# Editing a nanobody against a beta-hydroxyacyl-ACP dehydratase

The target was beta-hydroxyacyl-ACP dehydratase from Companilactobacillus.

Target sequence: MTTKPENLIPQRYPFEFIDKFVRVEAGVEASAIKLISINEWFFSQDNPNNLIVPRPFVIEMMAQTGVGAILSLHEGENLNVFFGGIRNAMFFKDIVPGDVLNITVKMKKIKGKVGLGSGIVLRNEVVICKADLIFIIEG

Starting nanobody, numbered sequentially along its chain: QVQLQESGGGLVQAGGSLRLSCKASGIKLMLGSTTWYRQAPGKERELVALILFTGLVETVDSVKGRFTISRDNVQNTVYLEMNNLKPEDTAVYYCNALLSFKGKEYWGQGTQVTVSS

Co-folded model of the target and the binder:
Amino acid sequence: MTTKPENLIPQRYPFEFIDKFVRVEAGVEASAIKLISINEWFFSQDNPNNLIVPRPFVIEMMAQTGVGAILSLHEGENLNVFFGGIRNAMFFKDIVPGDVLNITVKMKKIKGKVGLGSGIVLRNEVVICKADLIFIIEG
Amino acid sequence: QVQLQESGGGLVQAGGSLRLSCKASGIKLMLGSTTWYRQAPGKERELVALILFTGLVETVDSVKGRFTISRDNVQNTVYLEMNNLKPEDTAVYYCNALLSFKGKEYWGQGTQVTVSS
Repeated sequence: MTTKPENLIPQRYPFEFIDKFVRVEAGVEASAIKLISINEWFFSQDNPNNLIVPRPFVIEMMAQTGVGAILSLHEGENLNVFFGGIRNAMFFKDIVPGDVLNITVKMKKIKGKVGLGSGIVLRNEVVICKADLIFIIEG
Repeated sequence: QVQLQESGGGLVQAGGSLRLSCKASGIKLMLGSTTWYRQAPGKERELVALILFTGLVETVDSVKGRFTISRDNVQNTVYLEMNNLKPEDTAVYYCNALLSFKGKEYWGQGTQVTVSS
């Protein structure tokens, strides 16, 4: 039932937003970790004292985690997962260098070609961000 | 056969505008992220702008407000709209597609952008 996390995503690409998967339950839930480095290119050079992770990358972290939960259902090359949209995104706290993020996406429903997930980002058990995620599954 | 085909480069006066296109065949760009890089003579290749799997975008500070990246999923094409061009924007611009869940990365051949003063 649980797929080994290391088989899902290469860990070494530029713009990789997941450092590793911690737990993957096929079609149900995936959890991942991202460590926030001060050396990320997207931290502003115009204001070096304001090092805050841009919100698009936080959404991307959750989306990639959710794809992990979906792809674990099928190991074949023909399953494609597209991003269908965000709903109800809420950002409660800024994310800064040195933070260790725990990202969890719980699949509420996978029906036909549509996956609906609930994403949450934690830092030290404090909720940083939440969003509802829509995935389109083709394959 | 996967191909990324850049187009839209050329010679333009400072203050002018260009629109670069990266048309993909053999893959769907919306399965991953697409990045525009540029390389000026004698310099390292540098990231300019990217559009993520989610469709959300980011640009580097030096071109923020002047360059806009977008993706047309029907045409399977990523665009870089370049406004208020400066001589320092002169470079070969490359399209890169990264399909992380497939473990695949693709590069285009590049298109020359030359901005005269």

Every structure here was modelled, and every binding outcome was predicted from those models rather than measured.

## Round 1: methionine 30 to valine, threonine 54 to asparagine, serine 100 to valine

Computed binding fell sharply, and the complex could not be modelled reliably. In the starting binder, Met30 of CDR1 lay against target Phe82, while Ser100 of CDR3 only grazed the target. Thr54 of CDR2 had more to lose: it packed against target Ile59 and Phe83 and hydrogen-bonded to Glu60 through both backbone and side chain. Asparagine lacks threonine's methyl group and may have fitted poorly, though any of the edits could have been responsible.

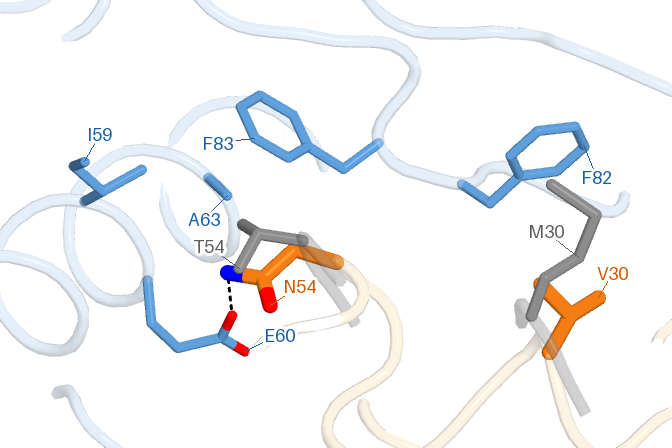
Threonine 54 to asparagine and methionine 30 to valine, with old side chains gray, new ones orange, and target Ile59, Glu60 and Phe82 in blue. Throughout, dashed lines are the polar contacts of just the one model drawn; the text goes by what most predictions agree on, which may be fewer bonds.

## Round 2: glycine 103 to lysine

With this CDR3 edit, computed binding went up, giving us a new incumbent. Glycine had only brushed target Pro10, whereas lysine reached the backbone of Asp19 and made a hydrogen bond. The whole binder also shifted, its Lys28 leaving target Phe82 to bond with Asn78 and Asn80. The benefit may have come from both the longer reach and the new seating.

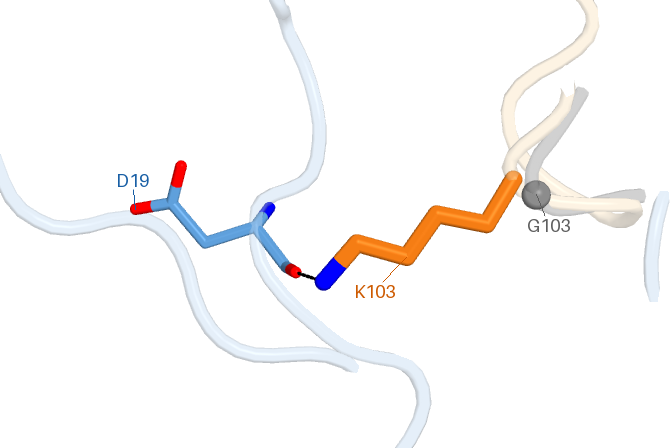
Glycine 103 to lysine near target Asp19, with the old binder overlaid on the new pose.

## Round 3: leucine 31 to aspartate, leucine 50 to glutamate, phenylalanine 53 to leucine

Computed binding dropped far below the incumbent's, leaving no trustworthy pose. Binder Leu31 in CDR1 had touched target Val81, and Leu50 in CDR2 had covered Phe15 and Trp41. Binder Phe53, also in CDR2, had filled a pocket lined by target Ala63, Val67, Val81, Phe82, Phe83 and Phe135. Putting two charges on oily surfaces while shrinking the pocket's occupant was probably costly.

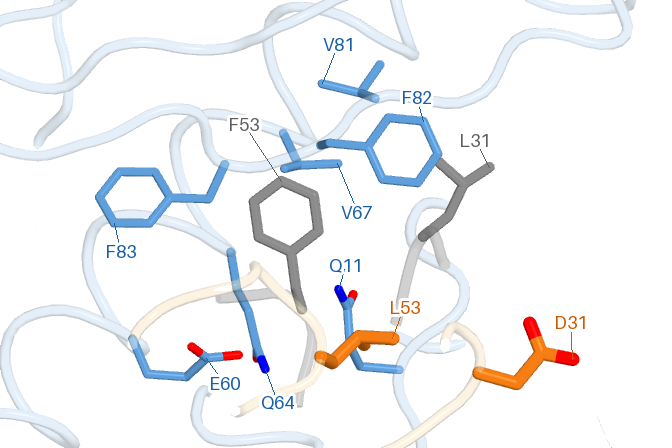
Phenylalanine 53 to leucine and leucine 31 to aspartate, beside target Val67, Val81, Phe82 and Phe83.

## Round 4: isoleucine 27 to serine, leucine 52 to proline, phenylalanine 101 to asparagine

The result was a large fall in computed binding. Binder position 27 in CDR1 made no lasting contact either way. In CDR2, proline lost leucine's packing against target Phe17 and Phe57. In CDR3, Phe101 had rested on target Phe21, Val24, Gly68, Leu71 and Ser72; as the pose shifted, asparagine bonded instead to the backbone of Glu77 and Leu79. Those bonds apparently could not repay the lost packing.

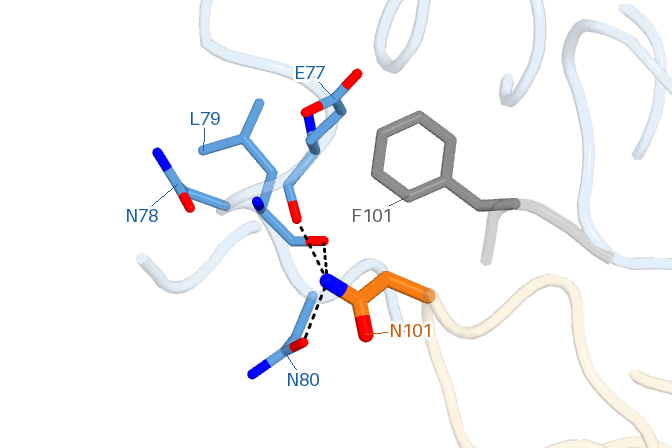
Phenylalanine 101 to asparagine near target Glu77 and Leu79, with the old binder overlaid on the new pose.

## Round 5: serine 33 to glutamine, phenylalanine 101 to tyrosine, glutamate 105 to asparagine

Computed binding rose, and all three edits joined the incumbent. In CDR1, serine had hardly reached target Gln64, but the longer glutamine hydrogen-bonded to both Gln64 and the Phe15 backbone. Binder Tyr101 kept the ring's packing and added a bond to target Glu75. Asn105 in CDR3 touched target Pro14 as glutamate had, and framework Tyr37 gained a bond to the target's Phe15 backbone. Adding hydrogen bonds while keeping most packing plausibly helped, though no edit was isolated.

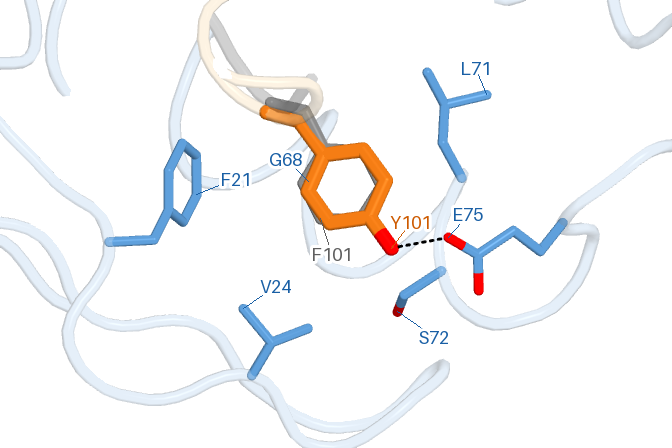
Phenylalanine 101 to tyrosine among target Phe21, Val24, Leu71 and Glu75.

## Round 6: glutamine 33 to phenylalanine, leucine 52 to phenylalanine, asparagine 96 to glycine

This combination sent computed binding steeply down. Binder Phe33 traded glutamine's two hydrogen bonds for packing against target Tyr13, Phe15 and Phe17. Binder Phe52 added contact with target Phe57, while Gly96 in CDR3 exchanged packing on Pro14 for a backbone bond to Tyr13. The binder's Tyr37 and Tyr101 also lost their bonds, suggesting that extra rings were a poor substitute for well-placed polar groups.

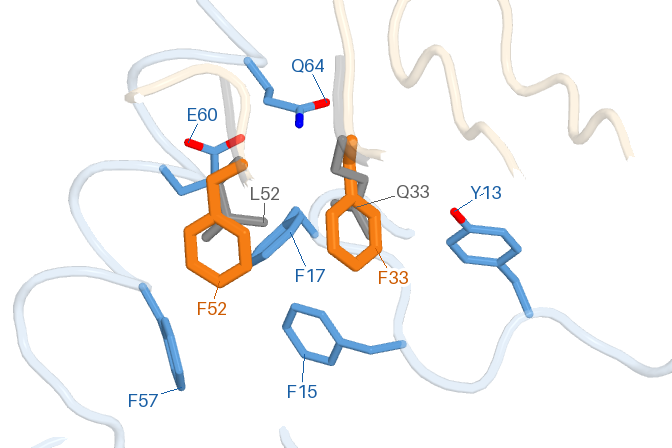
Glutamine 33 and leucine 52, each changed to phenylalanine, near target Phe15, Phe17 and Gln64.

## Round 7: leucine 50 to methionine, phenylalanine 53 to methionine, tyrosine 101 to serine

Computed binding went down. Binder Met50 extended its packing to target Phe17, but Met53 no longer reached Val81, Phe82 or Phe135. Binder Ser101 left the surface around target Phe21 and Leu71 for Val67 and the Gln64 backbone. Losing two aromatic anchors seemed the likeliest cause.

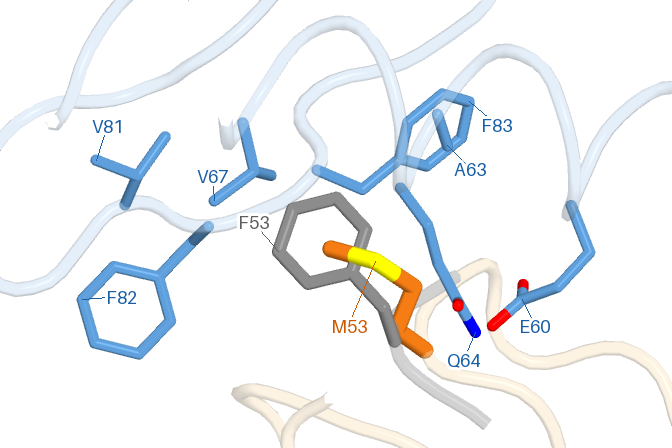
Phenylalanine 53 to methionine beside target Ala63, Val67, Val81 and Phe83.

## Round 8: leucine 31 to serine

On its own, this edit lowered computed binding. Leucine had packed against target Asn80 and Val81; serine touched Phe82 instead, and binder Lys28 lost its bonds to target Asn78 and Asn80. A hydroxyl may have been unwelcome beside this largely nonpolar surface.

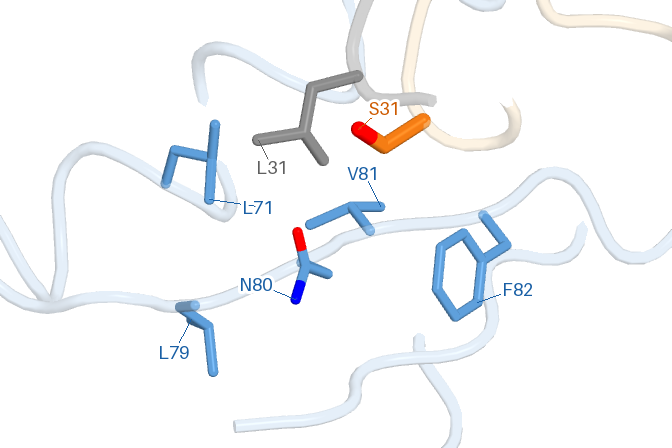
Leucine 31 to serine near target Asn80, Val81 and Phe82.

## Round 9: leucine 31 to alanine, phenylalanine 53 to isoleucine, tyrosine 101 to phenylalanine

Here computed binding went down a long way. Binder Ala31 only skimmed target Val67 and Val81. Binder Ile53 kept its backbone bond to target Glu60 but packed only against Ala63 and Gln64, probably leaving the pocket underfilled. Without a hydroxyl, binder Phe101 could not bond to target Glu75.

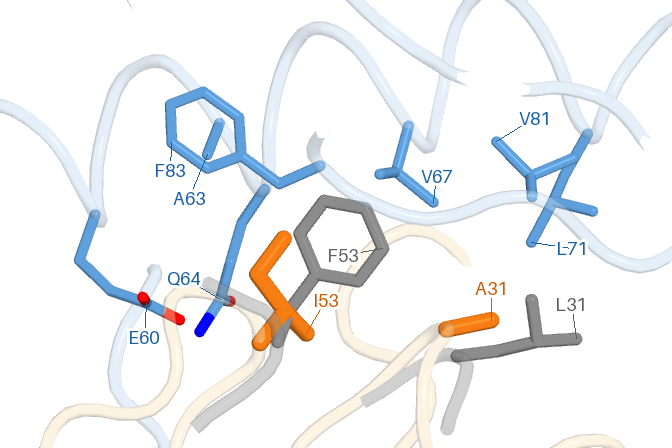
Phenylalanine 53 to isoleucine and leucine 31 to alanine, near target Ala63, Gln64 and Val81.

## Round 10: leucine 31 to alanine, leucine 50 to methionine, leucine 56 to phenylalanine

Up went computed binding, and this design became the incumbent. Binder Ala31 settled against target Phe82, and Met50 added Phe17 to its contacts with Phe15 and Trp41. In CDR2, Phe56 covered target Pro56 and Phe57 as leucine had, but with a broader face. The binder's Lys28 lost the same bonds as in round 8, so that loss alone did not decide the outcome. Alanine 31 and methionine 50 had each appeared in losing designs, but this time the rings at 53 and 101 were unchanged.

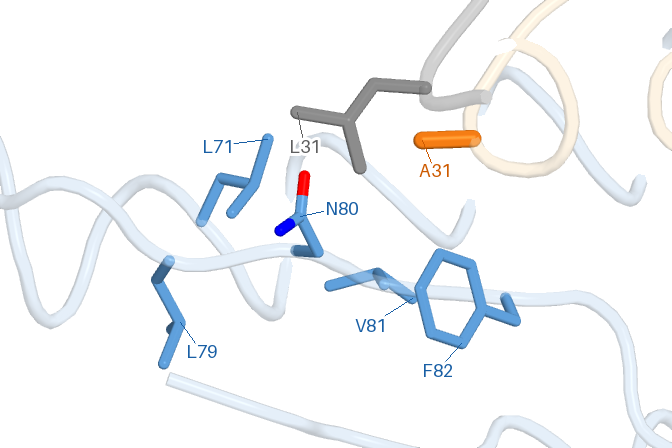
Leucine 31 to alanine beside target Asn80, Val81 and Phe82.

## Round 11: phenylalanine 56 to isoleucine, leucine 98 to valine, lysine 103 to arginine

Computed binding declined. Binder Ile56 lost target Phe57, and the shorter Val98 in CDR3 lost Glu16. In the incumbent, Lys103 formed a salt bridge with target Glu16; arginine preserved it and added a bond to the Ile18 backbone. The reduced packing was therefore the more likely cost.

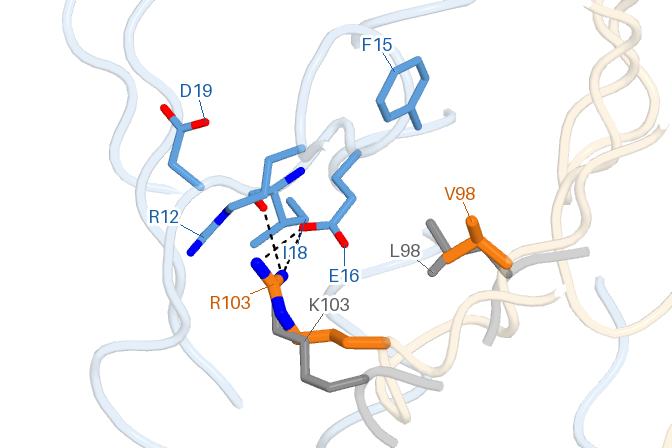
Lysine 103 to arginine and leucine 98 to valine, near target Glu16 and Ile18.

## Round 12: leucine 52 to isoleucine, phenylalanine 53 to tyrosine, serine 100 to arginine

A steep drop in computed binding followed, with no dependable model of the complex. Binder Leu52 had fitted against target Phe17, Phe57 and Glu60, and Ser100 had bonded to Gln64. Altered branching at 52, a hydroxyl in the oily pocket at 53, or arginine's bulk at 100 could each have disrupted the fit.

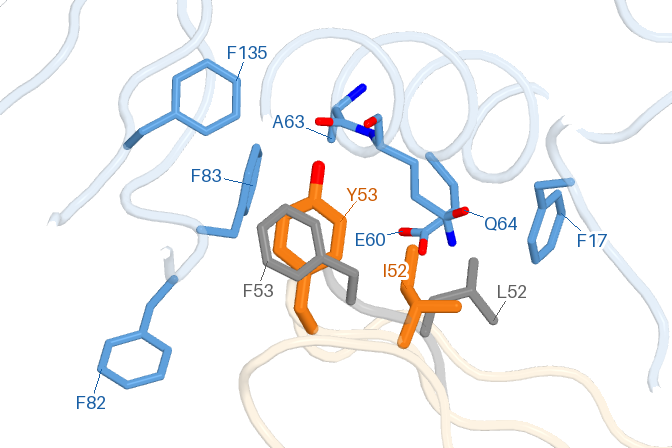
Phenylalanine 53 to tyrosine and leucine 52 to isoleucine, overlaid on the earlier pose near target Phe17, Phe83 and Phe135.

## Round 13: leucine 52 to glutamine, threonine 54 to proline, tyrosine 101 to lysine

Computed binding plunged, and the binder's placement became uncertain. Glutamine brought a polar group where leucine had met target Phe17 and Phe57. Proline has neither the backbone NH nor the hydroxyl that threonine offered target Glu60, and lysine removed the ring lying on Leu71. Any of these might have been enough.

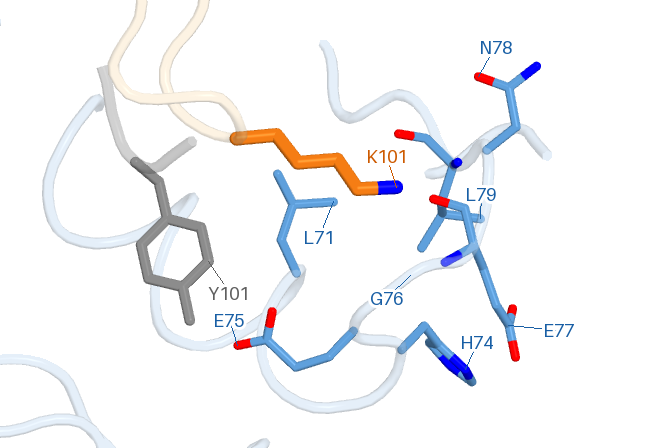
Tyrosine 101 to lysine, overlaid on the earlier pose near target Leu71 and Glu75.

## Round 14: leucine 52 to phenylalanine, phenylalanine 53 to tryptophan, asparagine 96 to threonine

Computed binding came out far lower. Yet binder Trp53 kept the pocket contacts and bonded to the target's Val81 backbone, while Phe52 added Pro56. Binder Thr96 nearly lost target Pro14, and Tyr101 lost its bond to Glu75. These contacts hardly explained so large a fall, though adjacent enlarged side chains may have strained the fit.

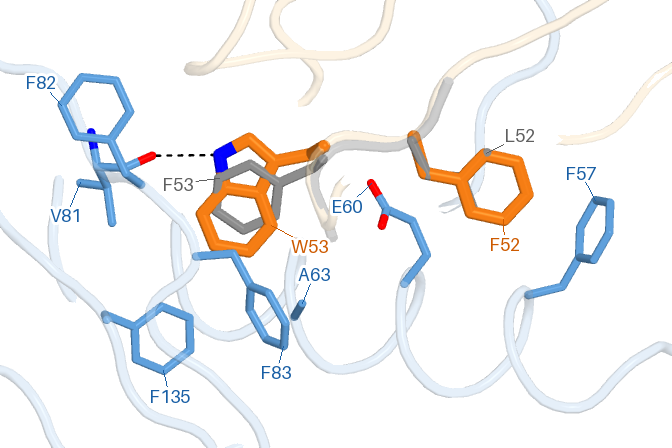
Phenylalanine 53 to tryptophan and leucine 52 to phenylalanine, near target Phe57, Val81 and Phe135.

## Round 15: phenylalanine 53 to isoleucine, valine 57 to threonine, tyrosine 101 to phenylalanine

Against the incumbent, computed binding went down. Binder position 57 in CDR2 had no stable contact before or after. As in round 9, Ile53 missed the target's pocket phenylalanines and Phe101 forfeited the Glu75 bond, and either loss could have mattered.

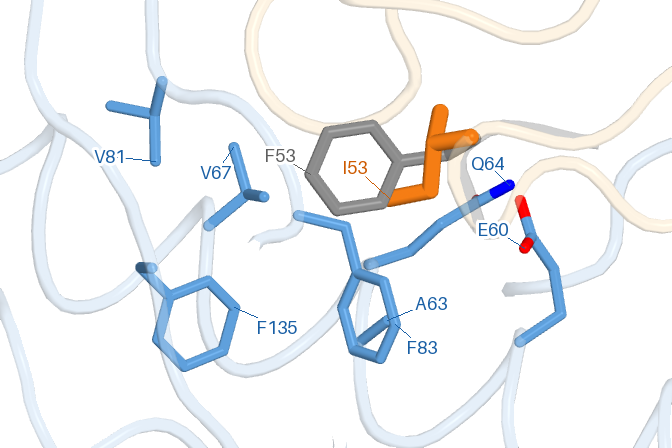
Phenylalanine 53 to isoleucine beside target Ala63, Gln64, Phe83 and Phe135.

## What this target wants from a binder

The best design came from round 10, with computed binding far above the start. It carried Ala31, Gln33, Met50, Phe56, Tyr101, Lys103 and Asn105.

Final sequence: QVQLQESGGGLVQAGGSLRLSCKASGIKLMAGQTTWYRQAPGKERELVAMILFTGFVETVDSVKGRFTISRDNVQNTVYLEMNNLKPEDTAVYYCNALLSYKKKNYWGQGTQVTVSS

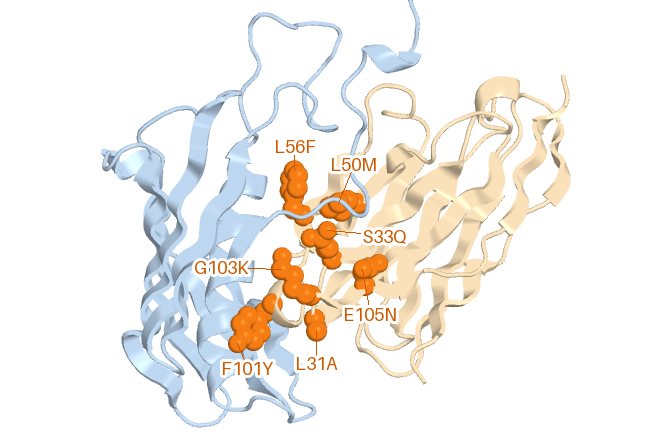
The final complex, with the target pale blue, the binder pale orange and the changed side chains as orange spheres.

The predictions favor a CDR2 with phenylalanine at 53 filling the target's nonpolar pocket, leucine at 52 beside it, and threonine at 54 bonding to target Glu60. Methionine at 50 and phenylalanine at 56 suit the neighboring aromatic surfaces. They also favor polar groups that reach a partner: glutamine at 33 for target Phe15 and Gln64, tyrosine at 101 for both packing and Glu75, and lysine at 103 for Glu16.

The predictions argue against resizing positions 52 and 53, removing the ring at 101, and placing polar or charged groups at 31 or charge at 50. Only lysine 103 and serine 31 were tried alone, so the other preferences remain inferences from combined edits.